Substitutions in a minibinder designed against a Caudoviricetes holin

Target, holin from an unclassified Caudoviricetes virus: MTFFPEREADERDLRELVADGEAYIHGNTVIMYAFPIAYGVMTFIFGDALWGAGTVYDTAQNIPGAPQTWGAYTFICGLMILYGTRTKIKDRRALYILVGCGLQSIWSTFFALTFIIDCIDFATPLGATGALIHSTLLYFYANRFVLAWKTRYNPVDYRTLKRK

Starting minibinder: MRLSKEELEDLGSRFLDGSVSLLVAIQYAMLSDWAQRVADRHPDHPDGIALREILDDPERSLDEAVDEMQEIVLQRFDYYLDGDDD

Predicted complex (target, then binder):
Amino acid sequence: MTFFPEREADERDLRELVADGEAYIHGNTVIMYAFPIAYGVMTFIFGDALWGAGTVYDTAQNIPGAPQTWGAYTFICGLMILYGTRTKIKDRRALYILVGCGLQSIWSTFFALTFIIDCIDFATPLGATGALIHSTLLYFYANRFVLAWKTRYNPVDYRTLKRK
Amino acid sequence: MRLSKEELEDLGSRFLDGSVSLLVAIQYAMLSDWAQRVADRHPDHPDGIALREILDDPERSLDEAVDEMQEIVLQRFDYYLDGDDD
């Protein structure tokens, strides 16, 4: 038992509330690593079948070793984000999320653009949903990248927030 | 179905704008409930004061509020995690 049970009870309450708040952010971050891991495996194993039937992957298939290279790319990014969410080493937590989300932002940008290009080149709307989905994913990955950057390199000064 | 270049760009823009607005609104709803609980239960703590200011500021956009609340959550969580590792 501590000498200050009221203070310890207040600190325990704040710690529990902070854990609840982190749980909201954690749910989004889980999706951000689970998706690229699963997409990477599916694309690596089944990419030739999944990509081969349509015109909307025409530009993306020009990358050497596609679709397997893209599968490996997103799988590694997902593992980096996963490690960042699970590590207790403070310096690595924000760094791995920052790098993984940054690289996934590049992936999302590339596919959003190539789906648009292929829709235009083949005069078809078939890639439009893919372009919009990847644009939405870009929003998630870019925002998480910025958040990791701010928490790692520009932390909030709680004393100055109180004054202004 | 065939869509013009302009029609594809317009559809994509409207979908993206709607999707971003919904995502921001959902994040704000979740984080504002949490922030209100912290500010109500710990009004004298620096985090409670900062969160109250974010919640009560009418000039702050939802996106700004979400970003700032997330920064506070993660930095305080990291502070407690470091203390547990000592």
């Amino acid at each position: 038992m501590t000498f200050f049970p009221e203070r310890e009870a207040d600190e325990r309450d704040l710690r529990e509330l902070v854990a609840d708040g982190e749980a909201y952010i954690h749910g989004n971050t889980v999706i951000m690593y689970a998706f690229p891991i699963a997409y990477g495996v599916m694309t690596f194993i089944f990419g030739d079948a999944l990509w081969g039937a349509g015109t909307v992957y025409d530009t993306a298939q020009n990358i050497p070793g596609a679709p397997q290279t893209w599968g490996a790319y997103t799988f590694i990014c997902g593992l980096m984000i996963l490690y960042g969410t699970r590590t207790k080493i403070k310096d690595r937590r924000a760094l791995y999320i920052l790098v993984g989300c940054g690289l996934q932002s590049i992936w999302s940008t590339f596919f959003a653009l190539t789906f648009i290009i292929d829709c235009i080149d083949f005069a078809t709307p078939l890639g439009a949903t893919g372009a919009l989905i990847h644009s939405t994913l870009l929003y998630f990955y870019a925002n998480r990248f910025v958040l990791a950057w701010k928490t790692r390199y520009n932390p909030v000064d709680y004393r100055t927030l109180k004054r202004k | 179905m065939r869509l013009s270049k302009e029609e594809l760009e317009d559809l994509g823009s409207r979908f993206l704008d709607g999707s971003v607005s919904l995502l921001v609104a959902i994040q704000y709803a979740m984080l504002s409930d949490w922030a209100q609980r912290v500010a109500d239960r710990h009004p004298d703590h620096p985090d409670g004061i900062a969160l109250r200011e974010i919640l009560d500021d009418p000039e702050r956009s939802l996106d700004e509020a979400v970003d700032e609340m997330q920064e506070i959550v993660l930095q305080r969580f990291d502070y407690y995690l470091d203390g547990d590792d000592d």

All structures and binding outcomes described here were predicted by computation, and none was measured in an assay.

Mutant 1. The binder substitutions G12→D/R37→W, both in helix 1, were computed to be strongly unfavorable. G12 had made no steady contact with the target, whereas R37 had rested against target L17 and formed a salt bridge with target D20. The mutant had no reliable bound structure, so neither the added acid nor the bulky, uncharged indole could be singled out. The starting sequence remained the working design.

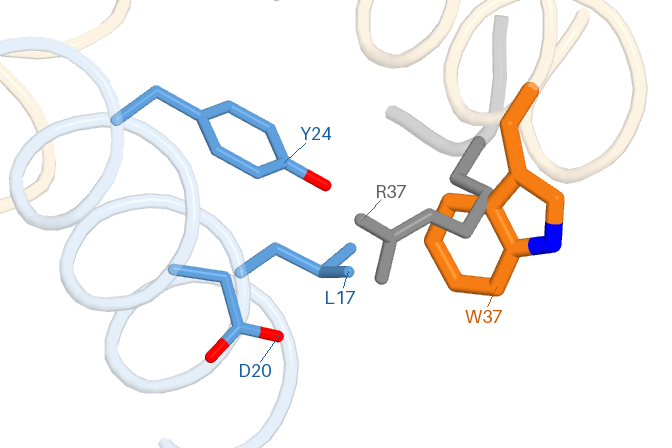
R37→W overlaid on the earlier design's pose near target L17, D20 and Y24, with the old side chain gray, the new one orange and target residues blue. The close-ups each come from a single predicted structure, whose polar contacts are dashed; the discussion ignores those that don't recur across predictions.

Mutant 2. L16→H/V38→N ranked far worse than the working design and was discarded. In helix 1, L16 had touched target S135 and V38 had touched target L17. No binding arrangement was predicted with confidence. Both substitutions made a hydrophobic side chain polar, which may have cost packing, but their effects could not be separated.

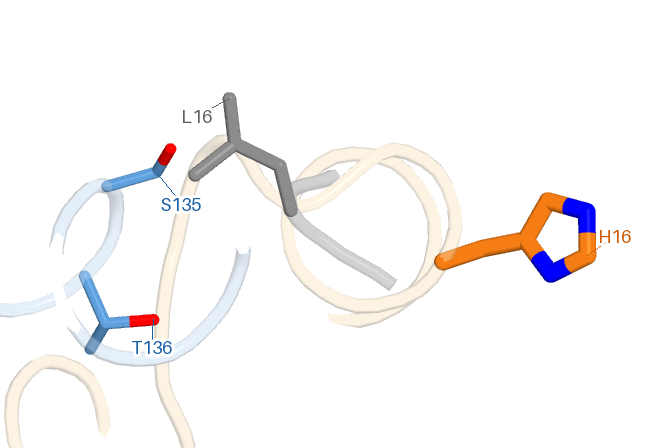
L16→H overlaid on the earlier design's pose near target S135 and T136.

Mutant 3. W34→Y was predicted to be neutral and was not adopted. The helix 1 tryptophan had hydrogen-bonded to the backbone of target L17 and lain against target L17, D20 and G21. Tyrosine gave up that bond and the D20 contact but reached target V18, suggesting that either aromatic ring could cover this patch.

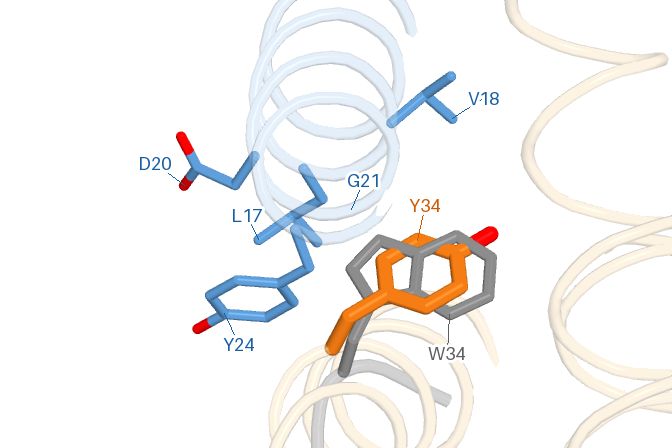
W34→Y beside target L17, V18, D20 and G21.

Mutant 4. E71→R, in helix 3, outperformed the starting sequence in silico and became the working design. Arginine retained the glutamate's packing against target K150 and V156 and added a hydrogen bond to the backbone of target N154. Binder P46 and D47 also engaged target Y158, and binder I72 met target V156, while binder K5 left target I120. A long hydrogen-bond donor reaching the target loop plausibly explained the gain, despite placing a positive charge near a lysine.

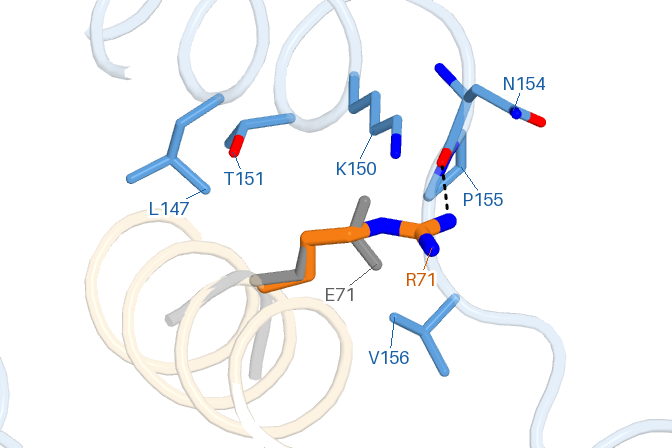
E71→R beside target K150, N154 and V156.

Mutant 5. With D47→I/Q75→E, the binder was expected to be much weaker, and the working design was kept. D47 in helix 2 had hydrogen-bonded to target Y158, and Q75 in helix 3 to the backbone of target V156. The mutant could not be placed reliably on the target. Isoleucine has no polar side-chain group and glutamate lacks the amide donor of glutamine, so either bond, or both, may have been forfeited.

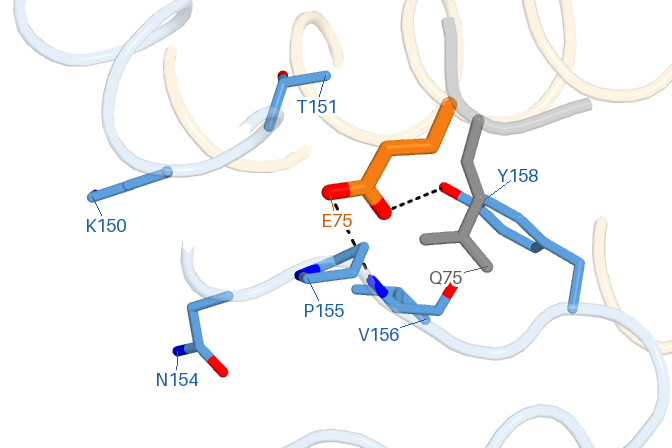
Q75→E beside target P155, V156 and Y158.

Mutant 6. Q70→W was predicted to be highly deleterious and was rejected. The helix 3 glutamine had packed against target I25 and L147, and with tryptophan no credible complex emerged. Although both target residues are hydrophobic, the space beside them was probably unable to accommodate a large, rigid ring.

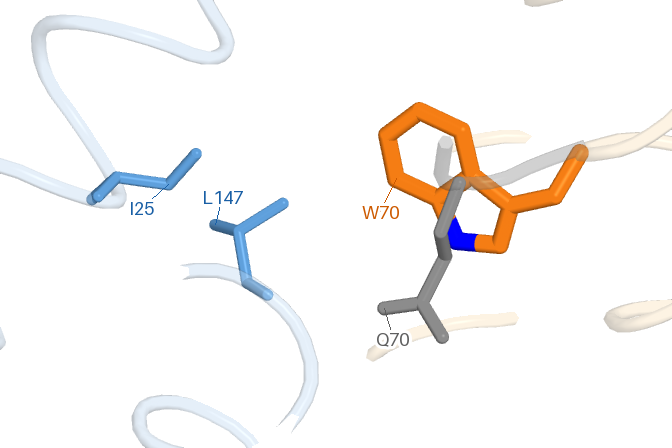
Q70→W beside target I25 and L147.

Mutant 7. Q70→N/D82→Q, both in helix 3, also ranked far below the working design and was dropped. Its binding mode was uncertain. Asparagine may have been too short to reach target I25 and L147, while glutamine removed the charge that had paired D82 with target K90. Together with mutant 6, this hinted at a narrow size preference at position 70, although the second substitution confounded the comparison.

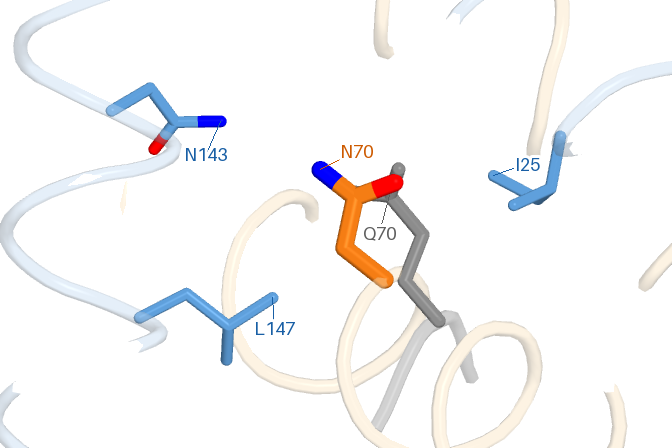
Q70→N beside target I25, N143 and L147.

Mutant 8. The ranking was essentially unchanged by D82→E, which was not carried forward. The longer acid still touched target K90 but no longer formed a salt bridge with it. That ion pair therefore seemed to contribute little, which pointed tentatively to position 70 as the larger problem in mutant 7.

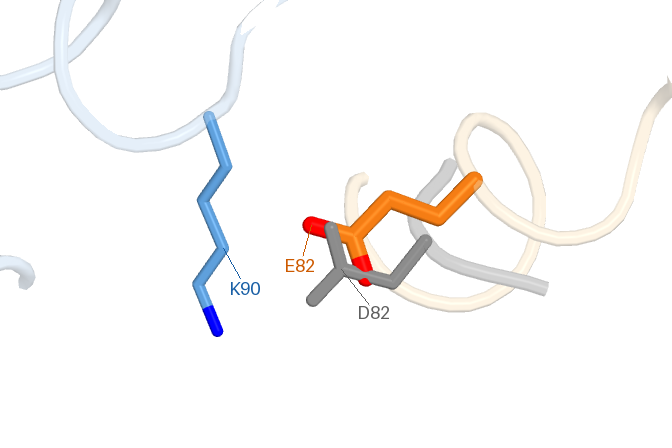
D82→E beside target K90.

Mutant 9. D47→E/Q75→F underperformed in silico and was set aside. E47 preserved the hydrogen bond and packing with target Y158. F75 lay against target P155 and Y158 but could not reproduce the glutamine's bond to the target V156 backbone. Binder R71 also lost its bond to target N154, and binder I72 its contact with target V156. Poorer anchoring to this loop was a likely cause, although neither substitution was tested alone.

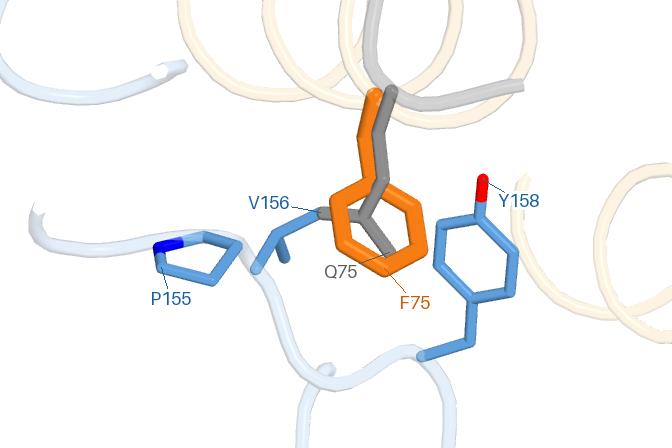
Q75→F beside target P155, V156 and Y158.

Mutant 10. I49→D, in helix 2, was computed to be neither favorable nor unfavorable and was not retained. Isoleucine had only grazed target K162, whereas aspartate formed a salt bridge with it. An ion pair at the margin of an interface competes with water, which may explain why complementary charge brought no benefit.

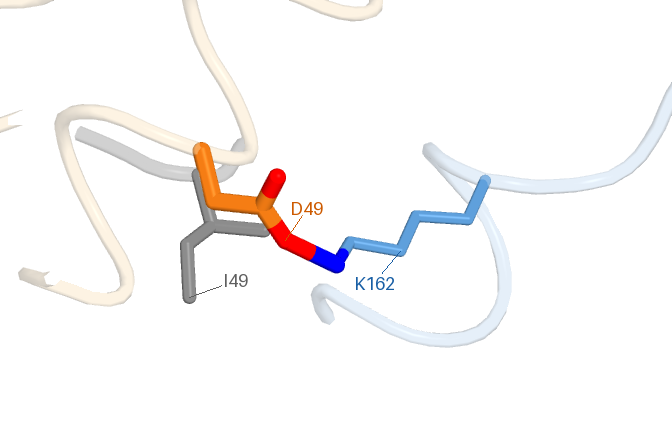
I49→D beside target K162.

Mutant 11. V20→E ranked about level with the working design, which stayed in place. Both side chains at this helix 1 position contacted target Y139. The methylene groups of glutamate presumably stood in for valine, with the charge remaining accessible to solvent.

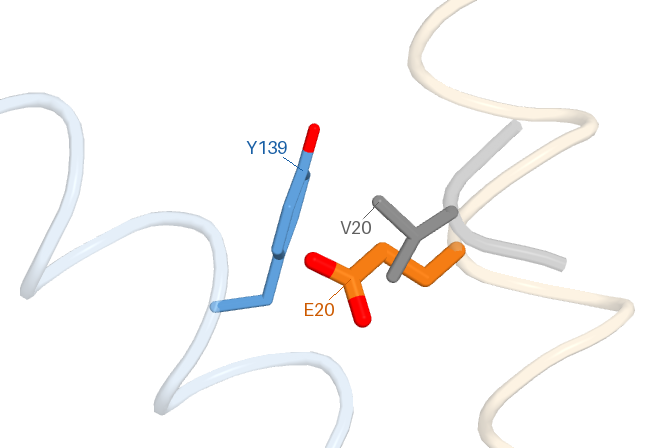
V20→E beside target Y139.

Mutant 12. L74→Y was expected to give a weaker binder and was not kept. The helix 3 leucine had packed against target I25 and L147. Tyrosine maintained those contacts and also touched target E22 and T151, so lost packing did not explain the result. Crowding, the approach of its hydroxyl to a mainly hydrophobic site, or a new proximity between positively charged binder R60 and target R163 may have contributed.

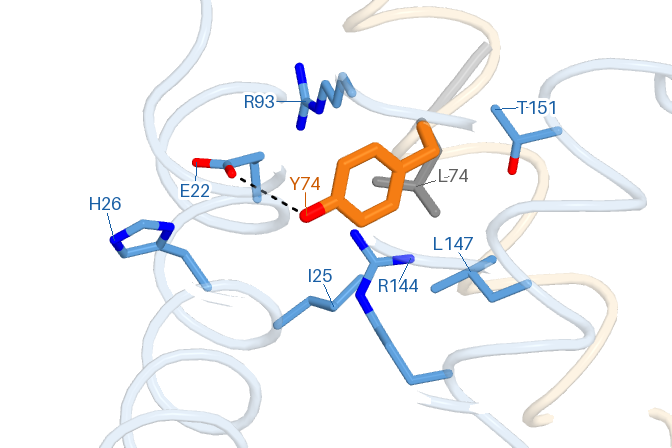
L74→Y among target E22, I25, L147 and T151.

Mutant 13. For I72→W, in helix 3, the predicted effect was deleterious, and isoleucine was retained. Both residues touched target V156. With tryptophan, however, binder H42 lost a hydrogen bond to the target L14 backbone, and the packing of binder P46 and the hydrogen bond of binder D47 with target Y158 disappeared. The larger ring may have displaced the neighboring binder segment.

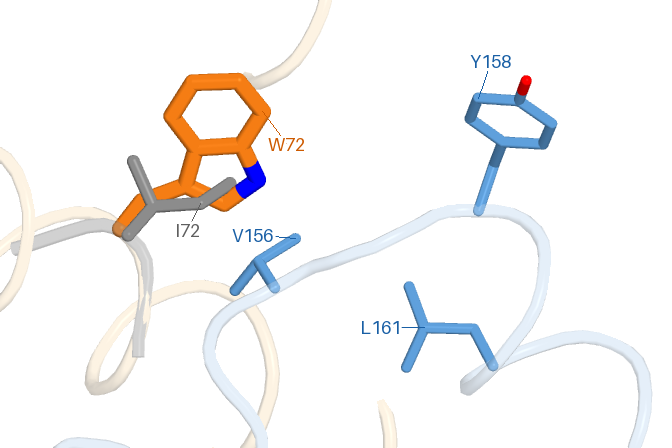
I72→W beside target V156, Y158 and L161.

Mutant 14. L31→V was predicted to be neutral, leaving the working design unaltered. Shortening this helix 1 side chain removed its steady contact with target Y24, while binder Q27 gained a hydrogen bond to target Y139. The leucine contact was apparently either minor or offset by that bond.

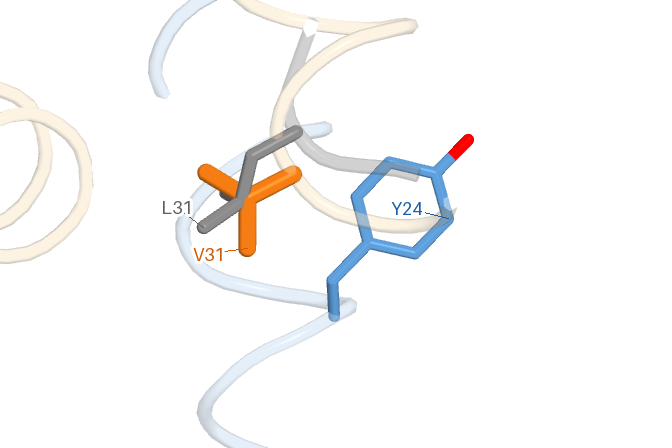
L31→V beside target Y24.

Mutant 15. E59→K performed comparably to the working design in silico and was not adopted. Neither side chain at this binder loop position made a persistent contact with the target, which probably accounted for the tolerance of a charge reversal.

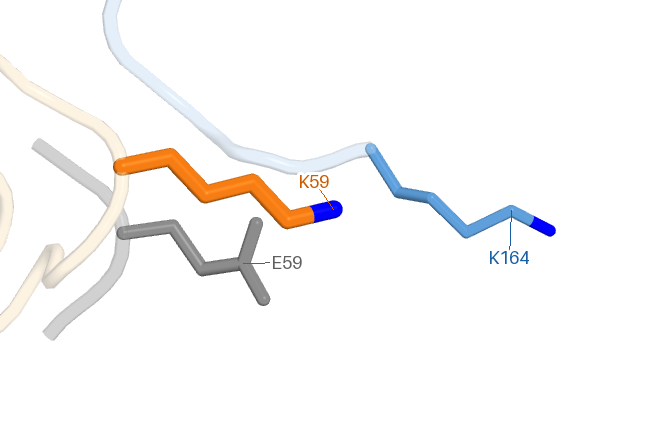
E59→K with target K164.

Mutant 16. M30→I/D67→I was expected to be a much stronger binder and became the working design. In helix 1, I30 contacted target Y24 as methionine had. In helix 3, I67 exchanged the aspartate's salt bridge to target K150 for packing against target N143, V146 and K150. Binder K5 and E9 gained contact with target I120, and binder F15 with target L132, whereas binder R37 lost target L17 and D20, and binder D47 lost its bond to target Y158. Covering V146 and the aliphatic part of K150 with a hydrophobic side chain was a plausible source of the gain, but the two substitutions were not assessed separately.

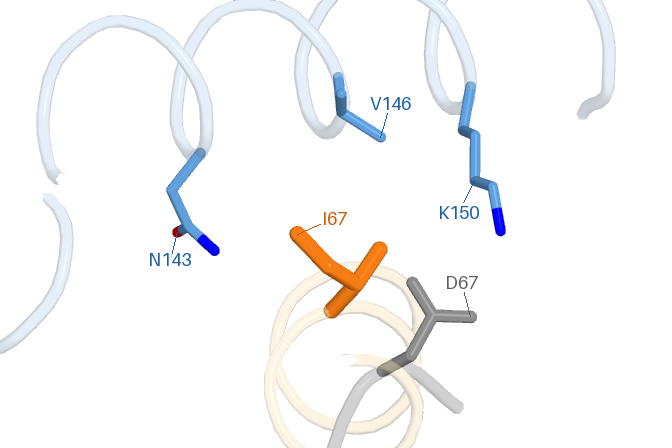
D67→I beside target N143, V146 and K150.

The best design overall carried M30→I/D67→I/E71→R, ranked far better than the starting sequence and had a confidently predicted interface.

Final minibinder: MRLSKEELEDLGSRFLDGSVSLLVAIQYAILSDWAQRVADRHPDHPDGIALREILDDPERSLDEAVIEMQRIVLQRFDYYLDGDDD

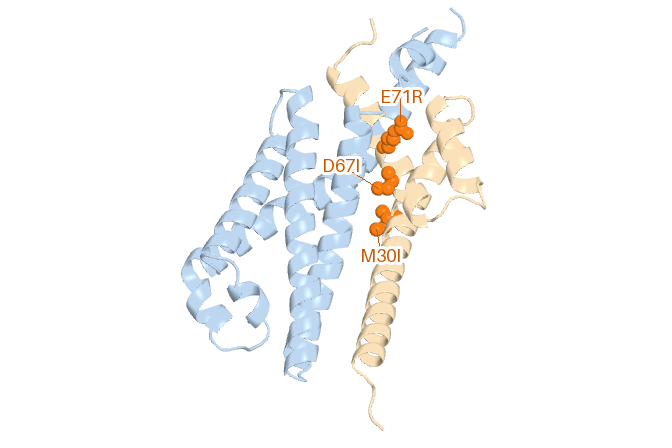
The final complex, with the target pale blue, the binder pale orange and side chains that differ from the start shown as orange spheres.

Overall, the predictions favored an interface carried by binder helices 1 and 3. In helix 3, they supported glutamine at 70 and leucine at 74 against target I25 and L147, and isoleucine at 72. Hydrogen-bonding side chains, arginine at 71 and glutamine at 75, suited the loop backbone at target N154 and V156. Isoleucine at 67, over target V146 and K150, was favored jointly with isoleucine at 30 against target Y24, and binder E68 supplied a salt bridge to target K150 in the final model. In helix 1, either tryptophan or tyrosine served at 34 over target L17 and G21. Hydrophobic residues at 16 and 38, which finally contacted target L132 and L17, appeared worth preserving, although they were only changed together.

The predictions argued against large aromatic residues at binder positions 70, 72 and 74 and, less certainly, against shortening Q70, replacing Q75 or combining G12→D with R37→W. Positions 20, 31, 49, 59 and 82 tolerated the substitutions tried. Individual salt bridges at the periphery had little computed effect, and this target appeared to reward well-sized hydrophobic packing and hydrogen bonds to its loop backbone instead.